Student: The target is cystatin B from Sauria: MLCGGTSAARPATKETQQMADEVKPQLEEKEGKKFDVFTAVEFKTQVVAGTNYFIKVHVGNDEFMHLRVFRSLPHENKPLSLHSYQSSKTKHDELAFF

The starting nanobody, numbered sequentially along its chain, is: QVQLQESGGGLVQAGGSLRLSCTTSGLKYPISTLSWFRQAPGEEREFVGAIDSIIERTDYADSVKGRFTISRDNAKNTFYLQMNSLKTEDTAVYYCAARLFGKNPAESQKRYWGQGTQVTVSS

Structure prediction before any mutation:
Amino acid sequence: MLCGGTSAARPATKETQQMADEVKPQLEEKEGKKFDVFTAVEFKTQVVAGTNYFIKVHVGNDEFMHLRVFRSLPHENKPLSLHSYQSSKTKHDELAFF
Amino acid sequence: QVQLQESGGGLVQAGGSLRLSCTTSGLKYPISTLSWFRQAPGEEREFVGAIDSIIERTDYADSVKGRFTISRDNAKNTFYLQMNSLKTEDTAVYYCAARLFGKNPAESQKRYWGQGTQVTVSS
Repeated sequence: MLCGGTSAARPATKETQQMADEVKPQLEEKEGKKFDVFTAVEFKTQVVAGTNYFIKVHVGNDEFMHLRVFRSLPHENKPLSLHSYQSSKTKHDELAFF
Repeated sequence: QVQLQESGGGLVQAGGSLRLSCTTSGLKYPISTLSWFRQAPGEEREFVGAIDSIIERTDYADSVKGRFTISRDNAKNTFYLQMNSLKTEDTAVYYCAARLFGKNPAESQKRYWGQGTQVTVSS
């Protein structure tokens, strides 16, 4: 198994959007609000024992958030987990590993 | 109705190769992970490998690493397990299993299983 790999930013796909939608309730609980606009625009990955996805999400009014979503190894059968996030981002703020 | 169907199993001599196919249909949500498992008589089902739908990362059990390769054909909704350098201990029924994206843990943790295809490796 290869570990520690990181990726450049890539455009979001419909699968990326599905991943974002799956953790959206976790984010809404932590923020105490609902998001009417929640569009994944790009993502980066980091290979660990599983995979961390760093997703830039447009949340309306030119505001963005960066999400860190953990996907466990396939045989562990665990749900996607919102590990952490950064709010109050702009479209020009680059995804980083956090 | 989500359906997975394996094909390509059969009898092969040790050192030989086989390619298994897993065709998917009836998907309610996109596949998040496609996995292969195997089960020898009297044993529990054993993880073989998996492919991630987003970055196509593959992960393999140590017992097959370097010999087996998972790939996909997006145009045909088909995933493959290429098995090289087969050993008699690879004899088993091979199953593909899919997890889909979903709106909640019950949906996203559910695995859909195929019926299996027999692989027999003779010495």

Tutor: Every structure and outcome here is computed, so effects on binding are plausible estimates rather than measurements.

Student: The binder's S35, in CDR1, only grazes target P74. What does S35N do?

Tutor: It is predicted to be tolerated, with no real gain. Asparagine brushes target P74 and H75, probably too lightly to matter. The starting design remains the current lead.

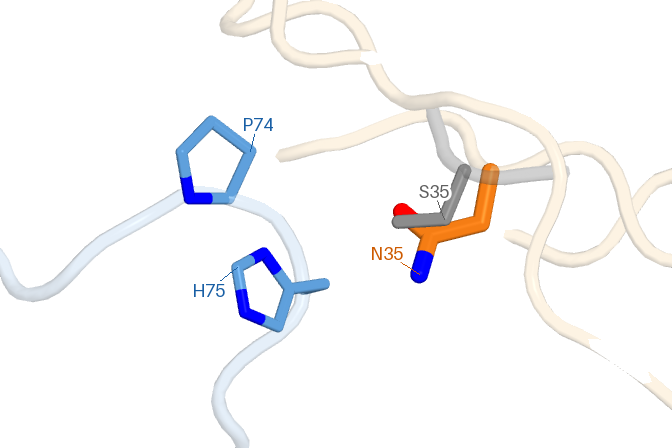
S35N beside target P74 and H75, with the old side chain gray, the new one orange and target residues blue. In every panel, a dashed line is a polar contact in that particular model; the text counts only contacts that most of the models share.

Student: In CDR2, S53 lightly touches target E15 and R71. How about S53E?

Tutor: The calculation disfavors it and finds no reliable binding arrangement. A longer, acidic side chain may be crowded here or repelled by E15.

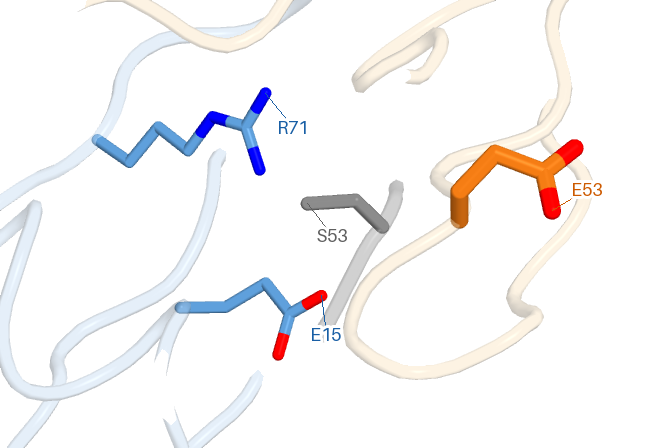
S53E with target E15 and R71.

Student: Nearby, the binder's I55 rests against F43 and T45 on a target strand. And I55P?

Tutor: That is expected to hurt, and the complex becomes uncertain. Proline probably gives up nonpolar contact while constraining the CDR2 backbone.

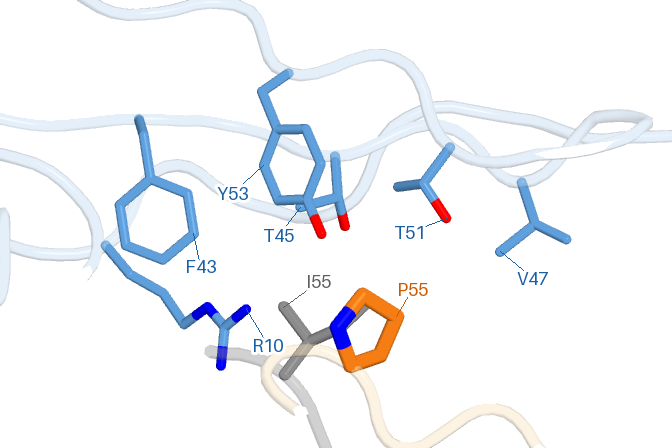
I55P with target F43, T45 and their neighbors.

Student: F101 in CDR3 lies against E15, Q18 and M19 of the target's helix. What happens with F101L?

Tutor: It is inferior by the score, with no dependable placement. Leucine is still hydrophobic, so the ring's breadth may be what matters.

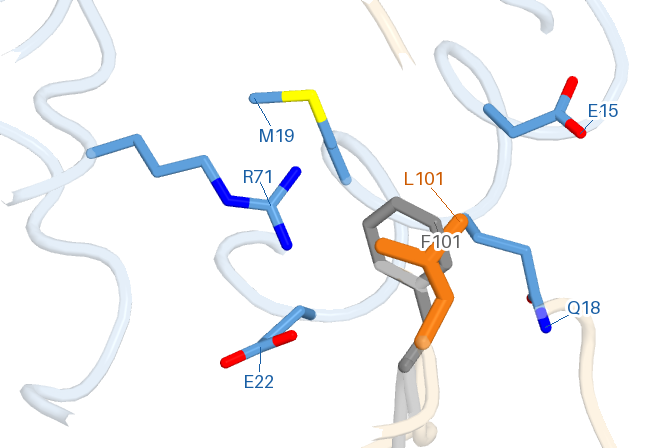
F101L with target E15, Q18, M19, E22 and R71.

Student: Back at the binder's S53, on the edge of target E15 and R71, what about S53A?

Tutor: This mutant is predicted to diminish binding and cannot be docked with confidence. Alanine only removes the hydroxyl, so that group may matter more than its faint contacts suggest.

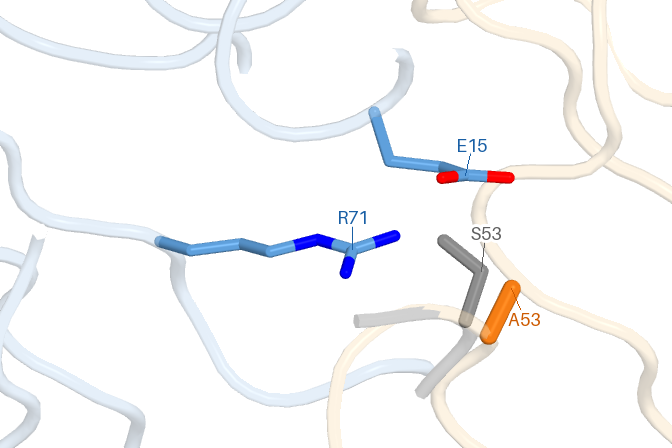
S53A with target E15 and R71.

Student: I54 in CDR2 nestles among target E15, M19, F43 and Y53. How does I54M fare?

Tutor: The score is essentially unchanged, so isoleucine stays. Methionine keeps those partners and adds target T16. This largely hydrophobic patch seems to accept either shape.

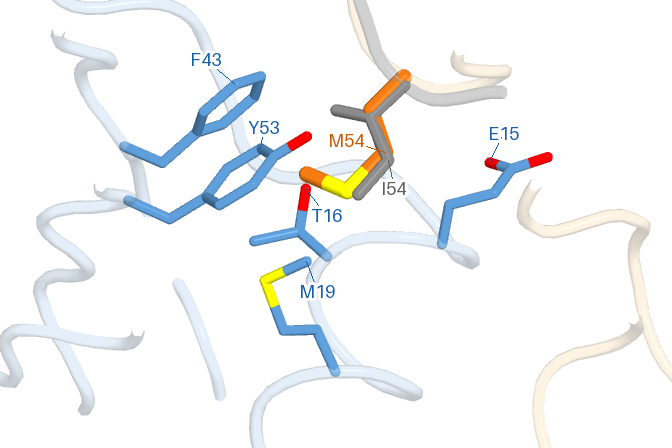
I54M with target E15, T16, M19, F43 and Y53.

Student: R111 in CDR3 hydrogen-bonds to the backbone of target P74. What comes of R111Y?

Tutor: It is favored by the calculation and becomes the current lead. Tyrosine leans on target N77, and the binder's R99 takes over the bond to P74. Binder D59 also bonds to target H75 and binder P30 reaches target E15, though binder S32 loses a bond to target R71. The benefit may come from a better overall fit around the P74 loop.

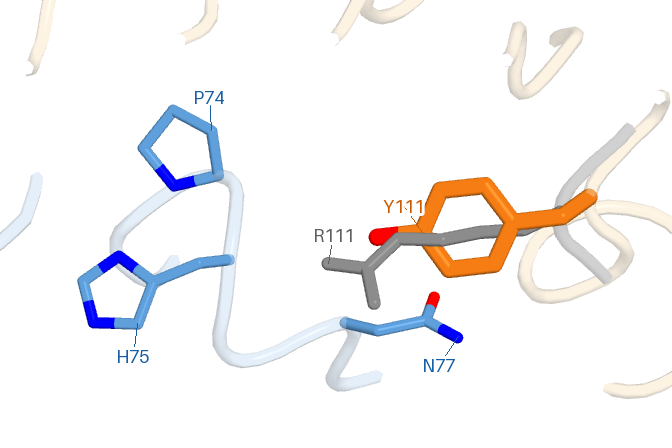
R111Y with target P74, H75 and N77.

Student: D52 in CDR2 forms a salt bridge with target R71 and a hydrogen bond with target Y53. What about D52E?

Tutor: It is predicted to boost binding greatly, and joins R111Y in the current lead. Glutamate keeps both interactions and also touches target P74. The binder's S32 and S53 gain hydrogen bonds to R71, while its T33 loses one and its A50 leaves P74. The extra methylene probably lets a fuller network settle around that arginine.

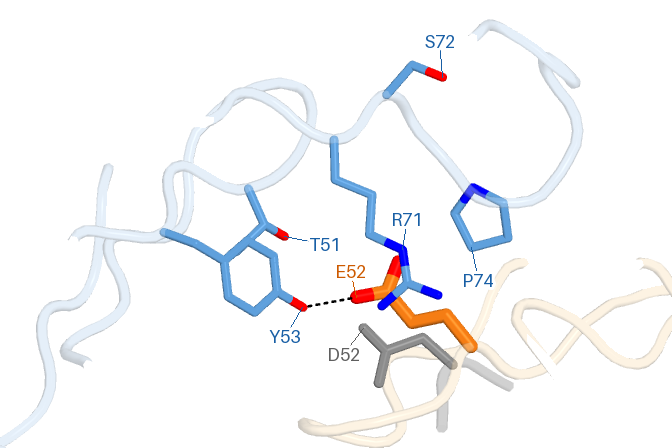
D52E with target Y53, R71, P74 and their neighbors.

Student: The binder's F101 now covers target E15, Q18, M19 and E22. How does F101H compare?

Tutor: It is expected to hurt. Histidine retains only E15 and Q18, and the bond to E22 passes from the binder's G102 backbone to its S108. A smaller, more polar ring seems a poorer partner for M19.

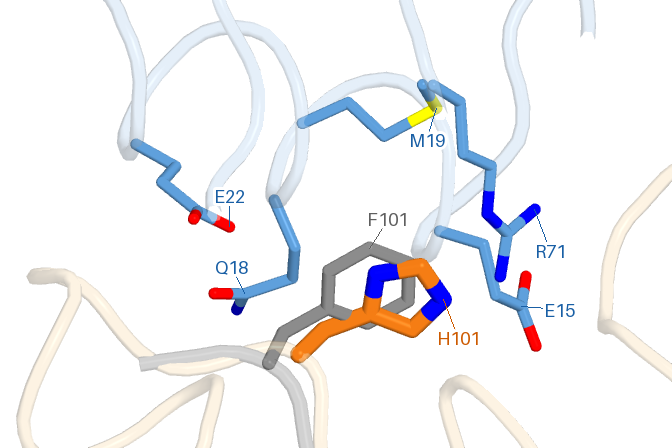
F101H with target E15, Q18, M19, E22 and R71.

Student: R57 in CDR2 hydrogen-bonds to target T51 and the backbone of V48 and G50. And R57Q?

Tutor: The calculation disfavors it. Glutamine keeps only the T51 bond, and binder S32 and S53 lose bonds to target R71. A shorter, neutral side chain apparently cannot span this turn of the target.

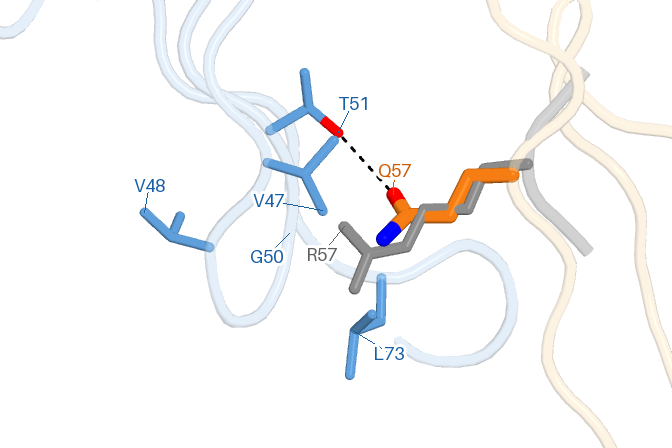
R57Q with target V47, V48, G50, T51 and L73.

Student: The binder's S53 now bonds to target R71 through both backbone and side chain. What does S53V do?

Tutor: Valine is predicted to be damaging. It touches target E15 and keeps the backbone bond, but cannot make the side-chain one, and binder S32 loses a bond to R71 too. Together with glutamate and alanine, this suggests a need for a small hydroxyl-bearing residue.

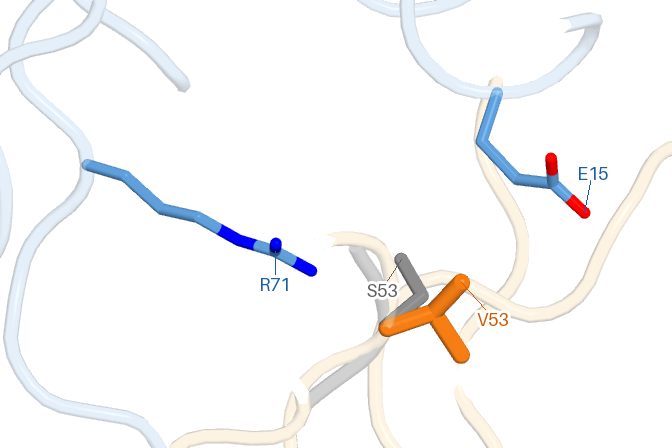
S53V with target E15 and R71.

Student: The binder's E52 engages target Y53, R71 and P74. What about E52F?

Tutor: It is far inferior by the score, and no trustworthy complex emerges. Phenylalanine can supply neither the salt bridge nor the hydrogen bond, and its bulk probably disrupts the network around R71.

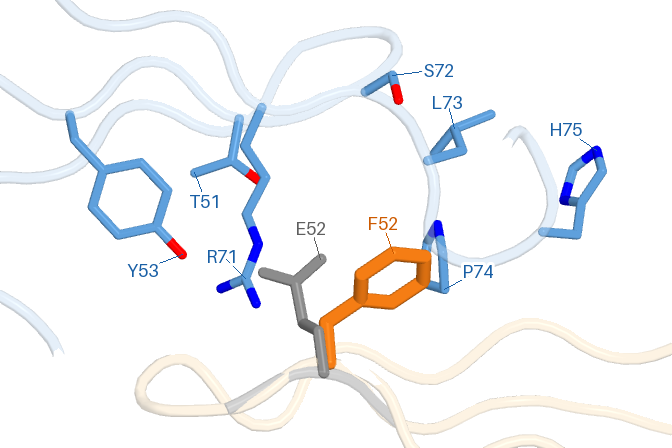
E52F, overlaid on the earlier design's pose, with target Y53, R71, P74 and their neighbors.

Student: Returning to binder R57 and its bonds to target V48, G50 and T51, how does R57I do?

Tutor: This replacement is predicted to diminish binding. Isoleucine touches only target V47, and binder S32 and S53 each lose a bond to target R71. That nonpolar contact seems a poor substitute for a long, charged side chain.

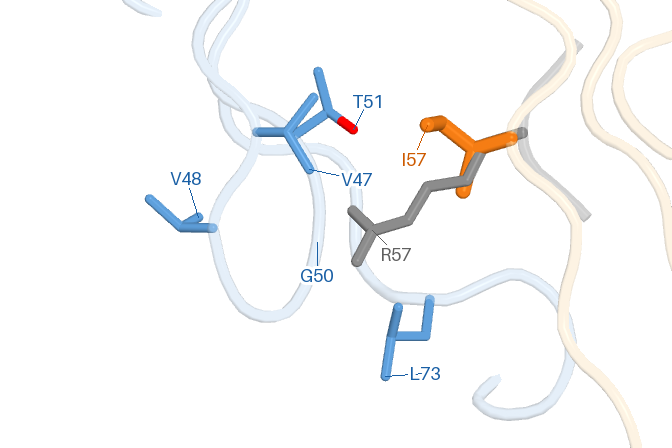
R57I with target V47, V48, G50, T51 and L73.

Student: Binder F101 spans target Q18, M19 and the acidic E15 and E22. What happens with F101R?

Tutor: The calculation strongly disfavors it. Arginine forms salt bridges with both glutamates, but leaves M19 and brings positive charge close to target R71. Binder P30 also loses contact with the helix. Exposed salt bridges probably cannot repay those costs.

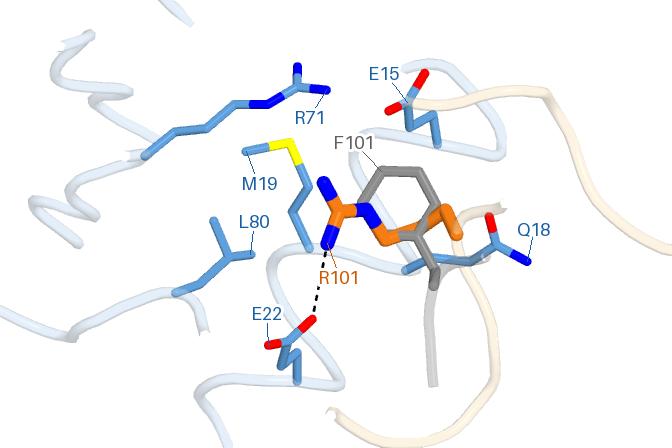
F101R with target E15, Q18, M19, E22, R71 and L80.

Student: S108 in CDR3 just skims target E22 and N77. And S108W?

Tutor: It is expected to hurt. Tryptophan bonds to E22 and lies against target P79, but binder R99, P105 and Q109 lose interactions with target P74, P79 and N77, respectively. Its bulk seems to displace useful neighbors.

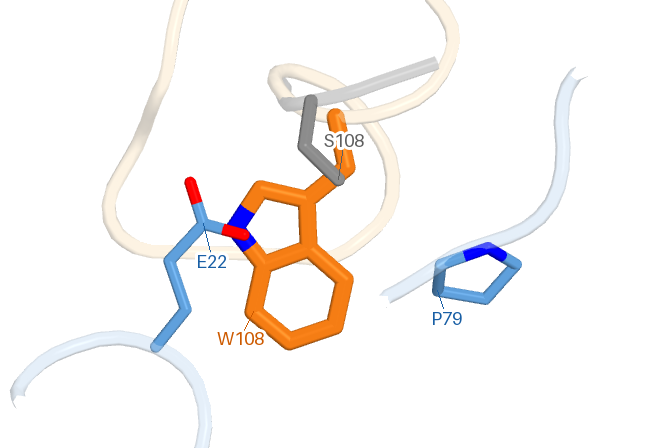
S108W with target E22 and P79.

Student: What about R57K, again at the binder residue bonded to target V48, G50 and T51?

Tutor: It is predicted to be tolerated but no better, so arginine stays. Lysine touches only target V47, and binder E52 even loses its salt bridge and hydrogen bond. The contacts do not explain the unchanged score. Given glutamine and isoleucine, length and positive charge may count more than particular bonds.

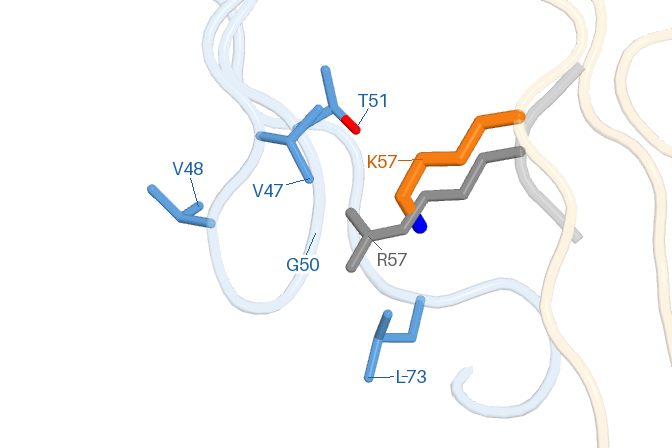
R57K with target V47, V48, G50, T51 and L73.

Student: How does F101T fare, where the binder's ring covers target E15, Q18, M19 and E22?

Tutor: Threonine is predicted to be severely damaging, leaving the binding mode unresolved. It is probably too short and polar to cover the helix face.

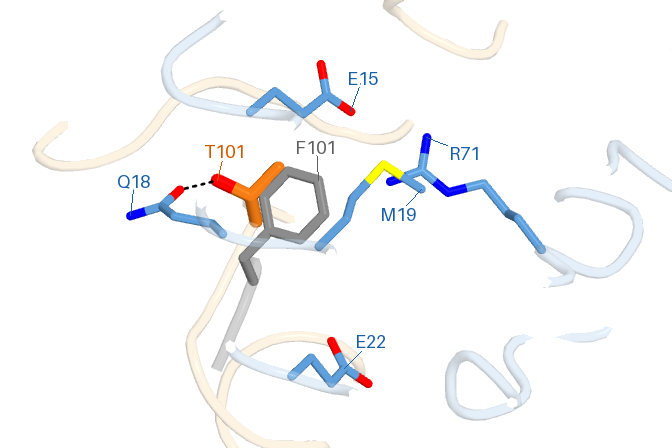
F101T with target E15, Q18, M19, E22 and R71.

Student: P30 in CDR1 sits against target K14, E15 and Q18. What does P30A do?

Tutor: It is superior by the score and becomes the current lead. Alanine keeps the E15 contact and makes a backbone hydrogen bond to Q18, plausibly helped by freeing the amide that proline ties up. Binder F101 trades target E22 for L80, while binder S108 bonds to E22.

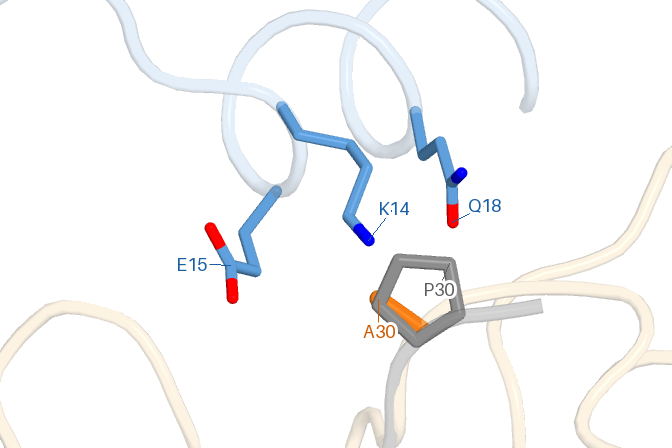
P30A with target K14, E15 and Q18.

Student: Which design is best overall?

Tutor: The one carrying P30A/D52E/R111Y, which is far superior to the start by the score and has a confidently predicted interface: QVQLQESGGGLVQAGGSLRLSCTTSGLKYAISTLSWFRQAPGEEREFVGAIESIIERTDYADSVKGRFTISRDNAKNTFYLQMNSLKTEDTAVYYCAARLFGKNPAESQKYYWGQGTQVTVSS

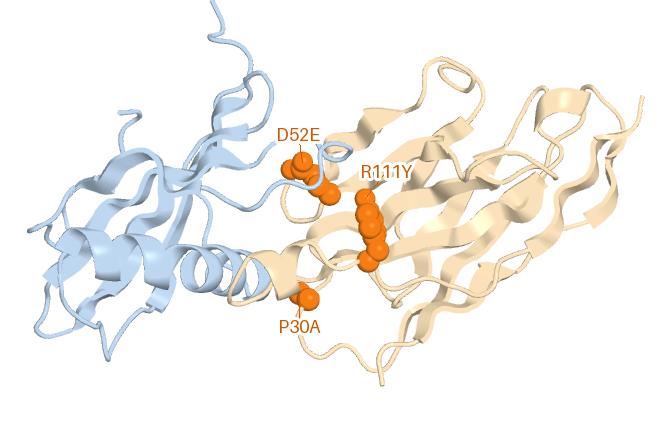
The final complex, with the target pale blue, the binder pale orange and side chains that differ from the start as orange spheres.

Student: What does this target want from a binder?

Tutor: The predictions favor surrounding target R71 with polar partners: glutamate at binder position 52, which also bonds to target Y53, and serines at 32 and 53. Against the target's helix they favor phenylalanine at 101, isoleucine or methionine at 54, and alanine over proline at 30. Isoleucine at 55 and a long, basic residue at 57 suit the target's strands and turn around T45 to T51. For the target loop from P74 to P79, they favor tyrosine at binder 111, alongside hydrogen bonds from binder D59, R99 and Q109.

They disfavor removing the hydroxyl at binder 53, proline at 55, neutral replacements at 57, bulky aromatics at 52 or 108, and smaller or charged residues at 101, even when these add salt bridges.